Interviewer: The target is a phage tail protein from bacteria: MAEPYIGEIRPFGYNFAPYGWAYCTGSTMEISQNQVLFAIIGNRFGGDGRQVFKLPDLQGRVPMGSGTGPGLTPRSIASTVGEEVVTIAFPFMPQHNHSVVIEAAGGKSGPVTGAVPTSQFLAAATFVAAGPPTLELLYSKTVPNGNALASNALSEVGGQENSGIPASHENRQPFLVINFCIALDGVFPYRPQ

The starting binder is a nanobody: QVQLVESGGGSAQPGGSLRLSCAVSGSTSSVLIVGWFRQAPGKQRELVARITLIDDRTNYADSVKGRFTISRDNGWNTVYLQSNSLKPEDSAVYYCNVITPVGYSRSTPDYWGQGTQVTVSS

Folding the sequences together gives this model.
């Protein structure tokens, strides 16, 4: 294995941290025992900076480059962003509707362009079987009292079992979990002049 | 290796000020951290202030925060501890401490000065 720089973060396929490495799990470290690492990373990941500092915490997180890429949000080192799961809040639902289609019994009468009067309500049809055809009166100006279509006239889809509560869903891309470790021992990464 | 010369200690009245200096010489290009520690009689040595030279990051003990300031000159040969609003509790021997990397180690041997006495009258 090549000699690491102190503070180098590396993914490993092991289920243990090799000698001289620690898991990136946000552990608290004593400055007196890790002075060189403290000089490099400071307490930017936590700690009081006087007696202790913390390691990075990559548990359940994907590393991201720091800085500001063209057209992207600035990202500072040690910051964390994102959510494991999300639910669709009402403002994020696409606008949509559901049609109720009603077929006229006995044939067509009145406007045939599909327009429905906006100030009238459906009513029972009446007609006369003999004589010239007559219009069936299908609408009423009287507001219905307590009458509605059956509650199952439109089917429900989506959501949790007791409808009206949105289910949460996984918000992360497919991932494979491996261990990330930070080198506690190694070569000091000197700044170039 | 690295040599340290502390200066600026002495006596002060409560509310007074002292400026401690730590002149660092020798192989100074590898110095990572310079700190000021103090030890009162019968007490353990405690951190007062630290400066990390890679980025001038500073850390202070809670007991001195807002009153003491650690800094360095532009050439970094000298590190200062400006000690304001001194209290009798600040009476101690003040030590300069220098951390350098040595080989392949998370912990390095550190260098200490001889100490300089600070006495604040009660």
């Amino acid at each position: 294995m090549a000699e690491p720089y102190i503070g180098e973060i590396r993914p490993f396929g092991y289920n243990f941290a090799p000698y001289g490495w620690a898991y990136c799990t946000g552990s608290t470290m004593e400055i007196s025992q890790n002075q060189v690492l403290f000089a490099i990373i400071g307490n930017r990941f936590g700690g009081d900076g006087r007696q202790v500092f913390k390691l990075p915490d990559l548990q359940g997180r994907v590393p991201m480059g720091s800085g500001t890429g063209p057209g992207l949000t600035p990202r500072s080192i040690a910051s964390t962003v994102g959510e494991e799961v999300v639910t669709i809040a009402f403002p994020f639902m696409p606008q949509h509707n559901h049609s109720v289609v009603i077929e006229a019994a006995g044939g067509k009468s009145g406007p045939v362009t599909g327009a429905v009067p906006t100030s009238q309500f459906l009513a029972a049809a009446t007609f006369v079987a003999a004589g010239p055809p007559t219009l069936e009166l299908l609408y009423s100006k009287t507001v219905p009292n307590g009458n509605a279509l059956a509650s199952n006239a439109l089917s429900e889809v989506g959501g949790q079992e007791n409808s009206g509560i949105p289910a949460s869903h996984e918000n992360r891309q497919p991932f494979l979990v491996i261990n990330f470790c930070i080198a506690l021992d190694g070569v000091f990464p000197y700044r170039p002049q | 290796q690295v040599q340290l010369v502390e200066s600026g200690g002495g006596s002060a009245q409560p509310g007074g000020s002292l400026r401690l200096s730590c002149a660092v010489s020798g192989s100074t290009s590898s110095v990572l951290i310079v700190g000021w520690f103090r030890q009162a009689p019968g007490k353990q040595r405690e951190l007062v202030a630290r400066i990390t030279l890679i980025d001038d990051r500073t850390n202070y003990a809670d007991s001195v925060k807002g009153r003491f300031t650690i800094s360095r000159d532009n050439g970094w040969n000298t590190v200062y501890l400006q000690s304001n609003s001194l209290k009798p509790e600040d009476s101690a021997v003040y030590y300069c401490n220098v951390i350098t990397p040595v080989g392949y180690s998370r912990s390095t041997p550190d260098y200490w000065g001889q100490g300089t006495q600070v006495t604040v009258s009660s």

Where do they meet?

Designer: The site includes the target's helical residues between Ile31 and Ile40, the loop running on to Arg50, the stretch from Leu184 to Arg191, and Glu3. All three of the binder's CDR loops and some framework residues touch it. Numbering is sequential along each chain, without an antibody scheme. The structures and binding outcomes are all predictions, with no measurements behind them.

Interviewer: What happens with Ile99Ser, Ser105Ala, Arg106Leu and Asp110Pro together in CDR3?

Designer: Computed binding goes down sharply, so the starting binder remains the parent sequence. In the parent, binder Ile99 rests against target Gln35, while Arg106 lies along target Leu184 and forms a salt bridge with Asp185. Ser105 and Asp110 only graze the target. The mutant cannot be placed reliably. Losing the Ile99 and Arg106 contacts is a plausible cause, but no mutation can be singled out.

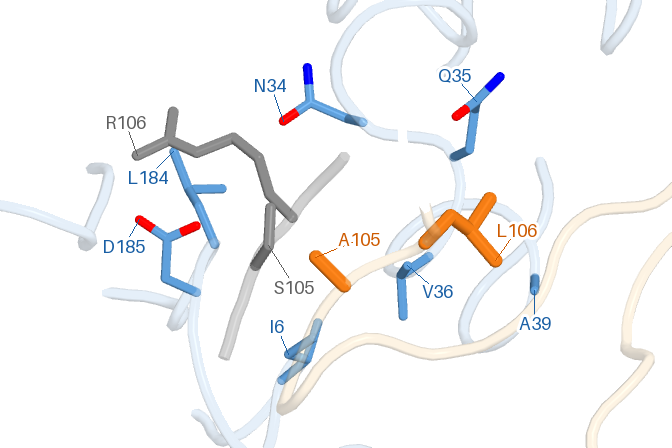
Arg106Leu and Ser105Ala laid onto the parent's pose, with old side chains gray, new ones orange and target residues, including Val36, Leu184 and Asp185, blue. Here and below, any dashes link polar atoms that lie close in one sampled model; the description keeps to bonds found in a majority of the models.

Interviewer: And Pro101Leu, also in CDR3?

Designer: It is predicted to strengthen binding, and this design becomes the parent sequence. Proline touches target Phe188, whereas leucine reaches both Phe188 and Val36, probably covering that hydrophobic patch more fully. The loop also adjusts. Binder Tyr104 trades contact with target Pro4 and Asp185 for Val187 and a backbone hydrogen bond to Gly186, and binder Ser107 meets target Gln33.

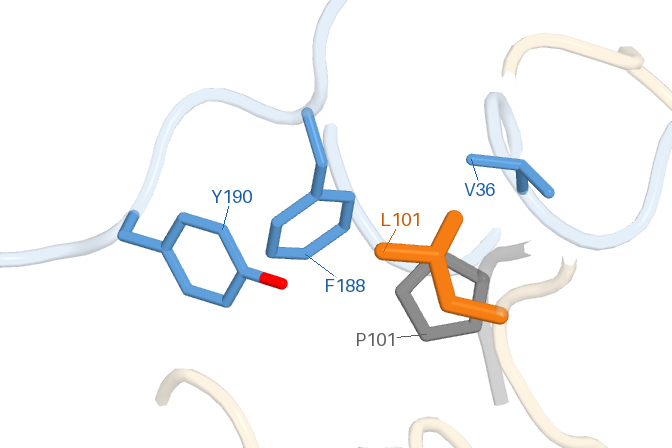
Pro101Leu beside target Val36, Phe188 and Tyr190.

Interviewer: What about Leu32Met in CDR1?

Designer: That design is predicted to bind much more weakly, so leucine stays. Binder Leu32 nestles among target Val36, Ala39 and Phe188, and with methionine no dependable binding arrangement emerges. Both are hydrophobic, so the patch may prefer a compact, branched side chain to a longer, flexible one.

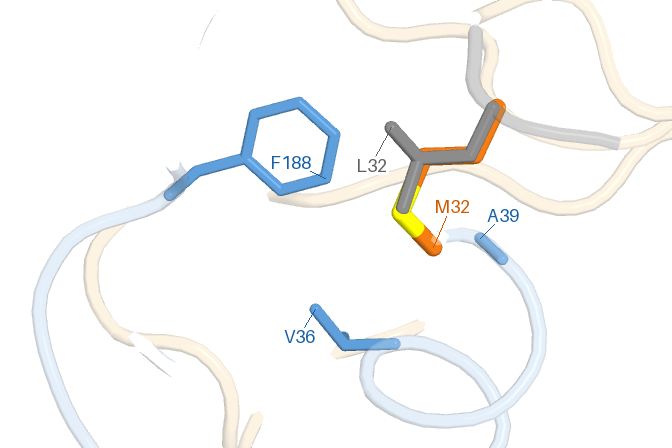
Leu32Met with target Val36, Ala39 and Phe188.

Interviewer: How does Arg57Ile in CDR2 fare?

Designer: Computed binding goes up, and the mutation joins the parent sequence. Arginine hydrogen-bonds to the backbone of target Phe38 and Ala39, but sits near the like charge of target Arg44. Isoleucine gives up those bonds and leans on target Gly42. Nearby, binder Thr52 and Ile54 pick up target Phe38 and Ile40, and binder Asp55 pairs with target Arg191, although CDR3 loses backbone hydrogen bonds. Removing the repulsion and adding packing seem to outweigh the losses.

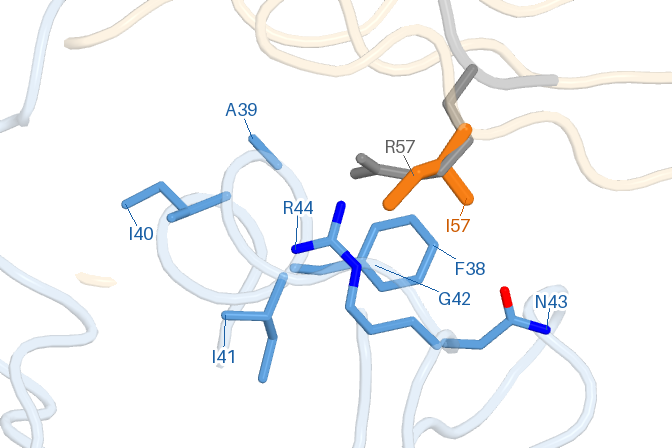
Arg57Ile alongside the target stretch from Phe38 to Arg44.

Interviewer: What does Thr28Ile in CDR1 do?

Designer: Predicted binding is essentially unchanged, and the parent sequence keeps threonine. Neither residue makes a lasting contact with the target, which probably explains it. Binder Ile54 slips off target Ile40 at no evident cost.

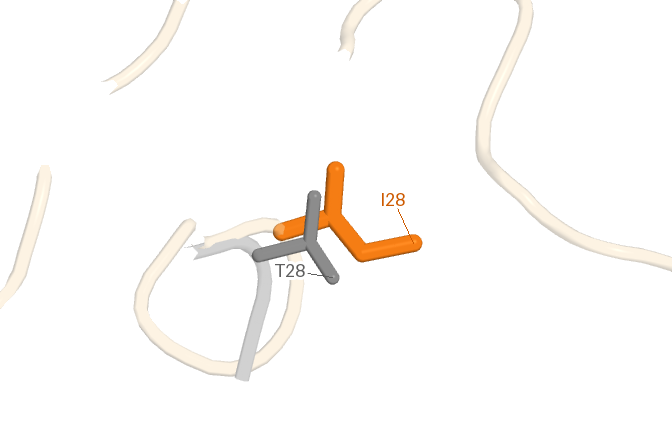
Thr28Ile, with no target residue near enough to draw.

Interviewer: Suppose Leu53Ile and Ile57Phe in CDR2 come with Tyr104Arg and Ser105Leu in CDR3?

Designer: This design is predicted to bind more tightly and takes over as the parent sequence. Phe57 spreads beyond target Gly42 onto Asn43 and Arg44. Tyr104, which hydrogen-bonds to target Glu3 and touches Gly186, gives way to an arginine that forms a salt bridge with Glu3. Position 53 stays off the interface, and 105 still only brushes target Val36. A few other CDR2 contacts disappear. The broader ring and the charge pair are the likeliest contributors, but this design cannot separate their effects.

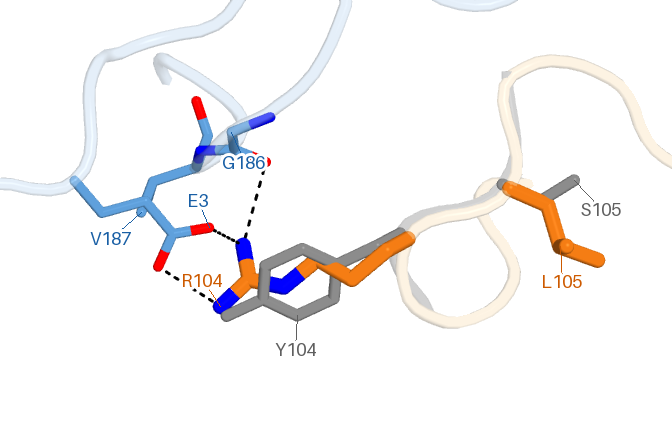
Tyr104Arg and Ser105Leu with target Glu3, Gly186 and Val187.

Interviewer: Back in CDR1, what about Leu32Ile?

Designer: Computed binding holds about level, and leucine is retained. Isoleucine touches the same target residues, Val36, Ala39 and Phe188. Set beside methionine, this suggests that either branched isomer fits the patch.

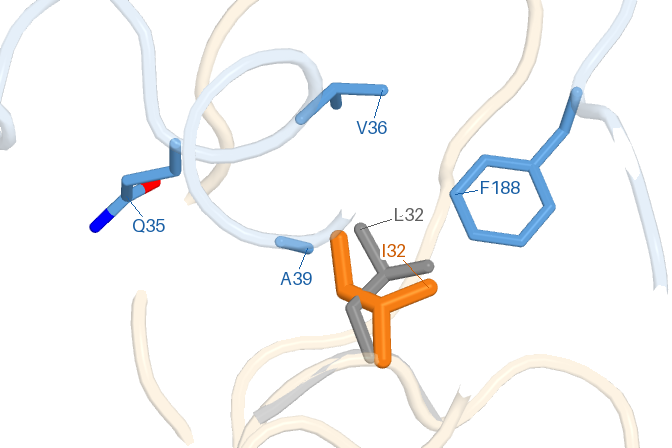
Leu32Ile among target Gln35, Val36, Ala39 and Phe188.

Interviewer: And Ser29His in the same loop?

Designer: It makes no real difference to predicted binding and is not carried forward. Serine and histidine both just skim target Tyr190, so the larger side chain apparently finds nothing more to hold.

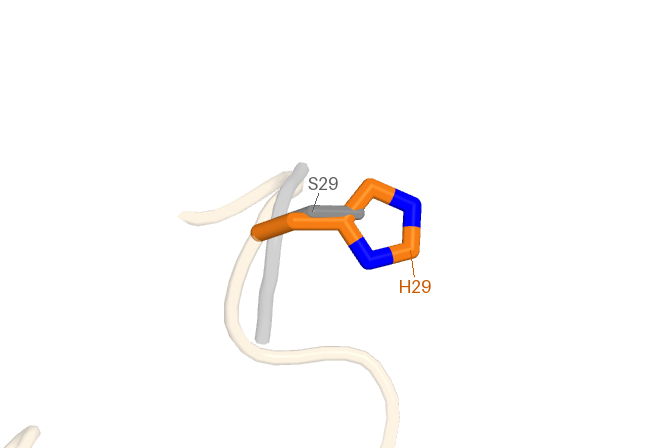
Ser29His, with no target residue within drawing range.

Interviewer: What comes of Phe57Pro in CDR2?

Designer: It is predicted to weaken binding, so phenylalanine stays. Proline loses the ring's contact with target Gly42, Asn43 and Arg44, and binder Ile54 leaves target Pro189. New contacts elsewhere with target Gln35 and Arg50 do not make up for this. Proline is probably too short to reach the target loop, and it may also constrain CDR2.

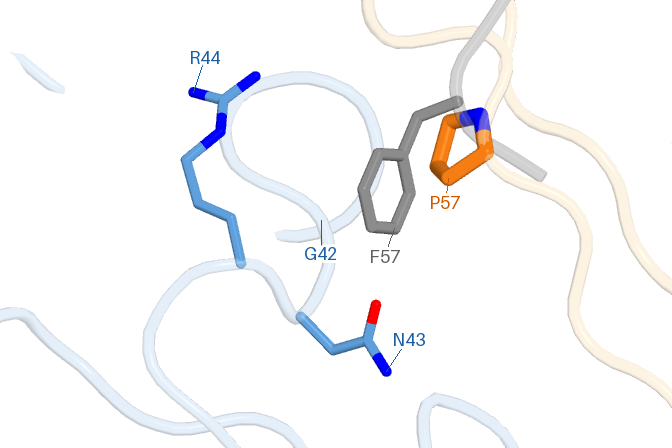
Phe57Pro facing target Gly42, Asn43 and Arg44.

Interviewer: How about Leu101Ser in CDR3?

Designer: Computed binding goes down a long way, and the parent sequence stands. Leucine spans target Val36 and Phe188, while the small, polar serine holds neither. Binder Arg106 also loses its backbone hydrogen bonds to target Gln35 and Val36, though binder Thr108 gains a bond to Gln35. The leucine may therefore both cover the hydrophobic patch and steady the rest of the loop.

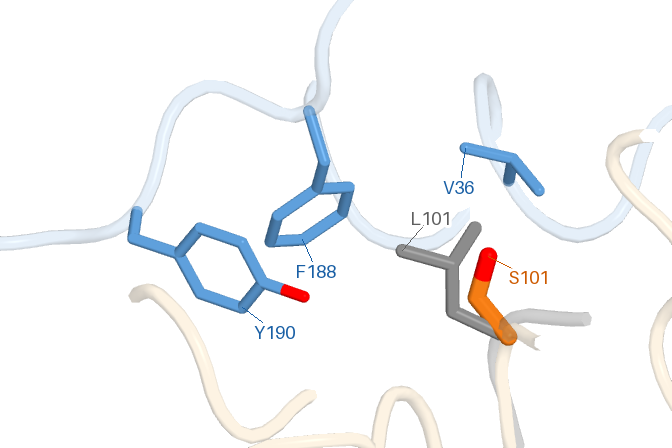
Leu101Ser with target Val36, Phe188 and Tyr190.

Interviewer: What if Phe57Arg in CDR2 is combined with Ile99Thr, Leu105Ser and Pro109Asp in CDR3?

Designer: The combination is predicted to bind more weakly and is set aside. Arg57 regains its hydrogen bonds to the backbone of target Phe38 and Ala39, but again sits near target Arg44. Thr99 adds a hydrogen bond to target Gln35, Ser105 bonds to target Asp185 and Gly186, and position 109 stays clear of the target. Meanwhile, binder Leu32 loses target Ala39, and binder Ile54 loses target Pro189. Renewed repulsion would agree with the Arg57Ile result, though any of these mutations could contribute. Extra hydrogen bonds evidently do not guarantee tighter predicted binding.

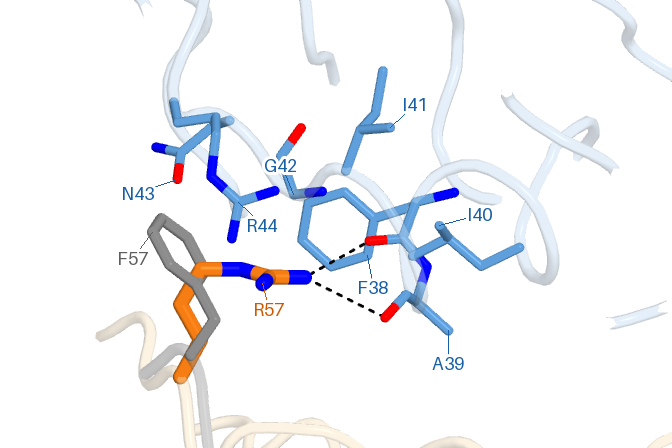
Phe57Arg alongside target residues Phe38 through Arg44.

Interviewer: And Ser29Thr, Arg50Lys, Asn59Leu and Leu101Phe, spread across the three CDRs?

Designer: Together they are predicted to weaken binding greatly, and none is kept. The contacts hardly explain it. Thr29 still skims target Tyr190, Lys50 keeps arginine's contacts with target Phe38 and Gly49, and Phe101 still covers target Val36 and Phe188. Leu59 stays against target Gly49 but lacks asparagine's hydrogen bond to target Asn43. That is the one visible loss, and it need not be the cause.

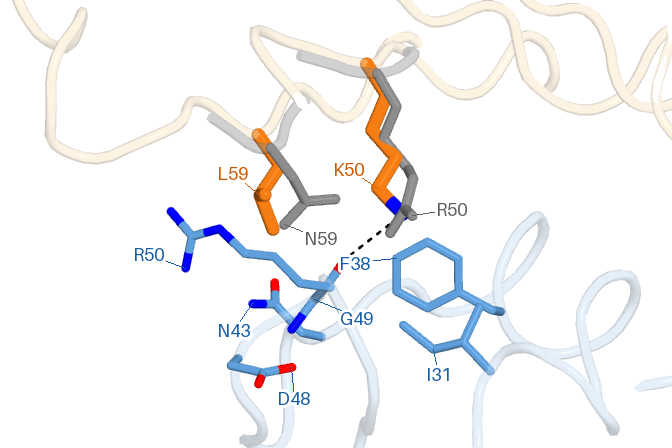
Binder mutations Arg50Lys and Asn59Leu near target Phe38, Asn43, Gly49 and Arg50.

Interviewer: What does Arg104Gln in CDR3 do alone?

Designer: Computed binding goes down, so the parent sequence keeps arginine. Neutral glutamine cannot form the salt bridge with target Glu3 and finds no stable partner. Binder Leu101 also loses target Val36, and binder Arg106 loses its backbone bonds to target Gln35 and Val36. This suggests that reaching Glu3, as both tyrosine and arginine do, helps position CDR3.

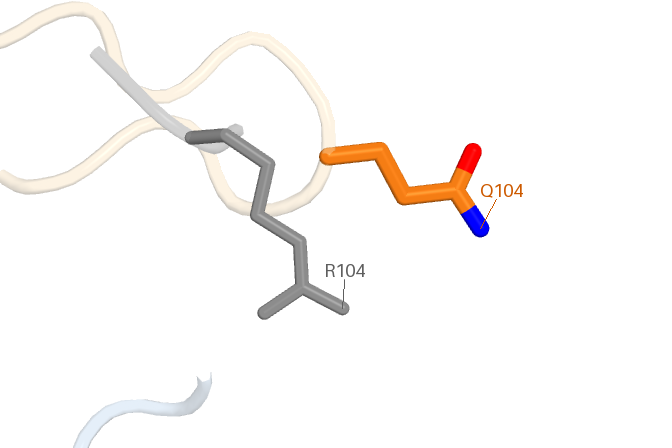
Arg104Gln, with the old binder laid onto the new pose and no target residue close enough to draw.

Interviewer: What about Arg50Glu in the binder's CDR2?

Designer: It is predicted to bind far more weakly and is dropped. The arginine lies against target Phe38 and donates a hydrogen bond to the backbone of target Gly49. With glutamate, the binder's placement becomes uncertain. A shorter, negative side chain that cannot donate that bond probably suits this spot poorly.

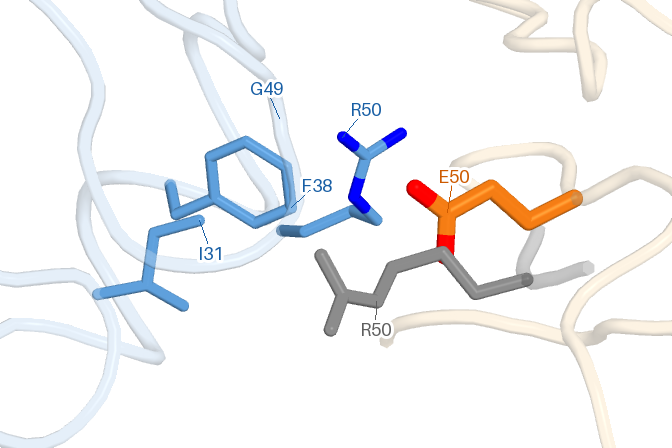
Binder mutation Arg50Glu with target Ile31, Phe38, Gly49 and Arg50.

Interviewer: And Arg50Pro at that position?

Designer: Computed binding goes down steeply, leaving the parent sequence in place. Proline loses target Phe38 and makes only glancing contact with Gly49. The backbones of binder Leu47 and Asn59 gain hydrogen bonds to target Arg50, but these do not compensate. As with glutamate, the likely problem is the loss of reach and of a hydrogen bond donor.

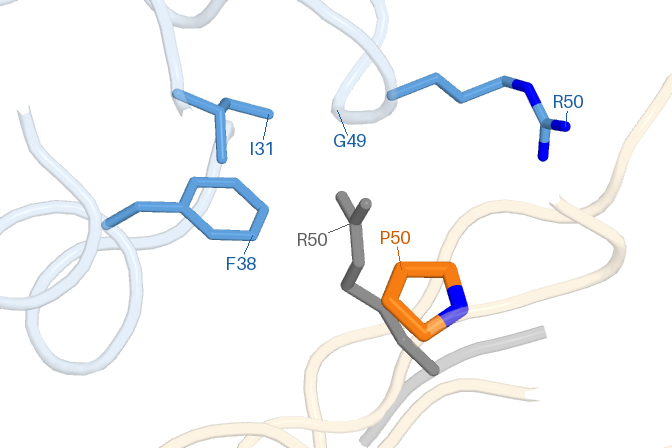
Binder mutation Arg50Pro with target Ile31, Phe38, Gly49 and Arg50.

Interviewer: Which design comes out best overall?

Designer: The one carrying Leu53Ile, Arg57Phe, Pro101Leu, Tyr104Arg and Ser105Leu relative to the start. It is predicted to bind far more tightly than the starting nanobody, and its interface is modelled with confidence.

Its sequence is: QVQLVESGGGSAQPGGSLRLSCAVSGSTSSVLIVGWFRQAPGKQRELVARITIIDDFTNYADSVKGRFTISRDNGWNTVYLQSNSLKPEDSAVYYCNVITLVGRLRSTPDYWGQGTQVTVSS

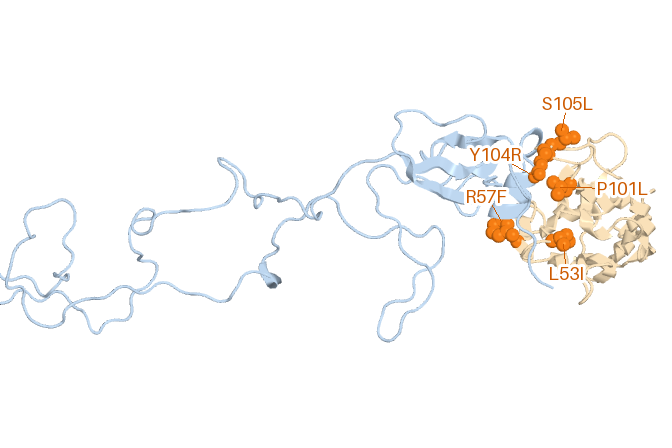
The whole final complex, with the target pale blue, the binder pale orange and side chains that differ from the start as orange spheres.

Interviewer: So what does this target want from a binder?

Designer: The predictions favor branched hydrophobic side chains over target Val36 and Phe188: leucine or isoleucine at binder position 32, and leucine at 101. At 57 they favor an uncharged, bulky residue, such as isoleucine or phenylalanine, that reaches the target loop at Gly42. They favor arginine at binder position 50, against target Phe38 and Gly49, and at 104, opposite target Glu3. Binder Asn59, Ile99 and Arg106 look worth keeping, although they change only in combination with other mutations. Positions 28 and 29 appear to offer little.

For predicted binding, avoid methionine at 32, glutamate or proline at 50, proline or a positive charge at 57 beside target Arg44, a small polar residue at 101, and a side chain at 104 that lets go of Glu3.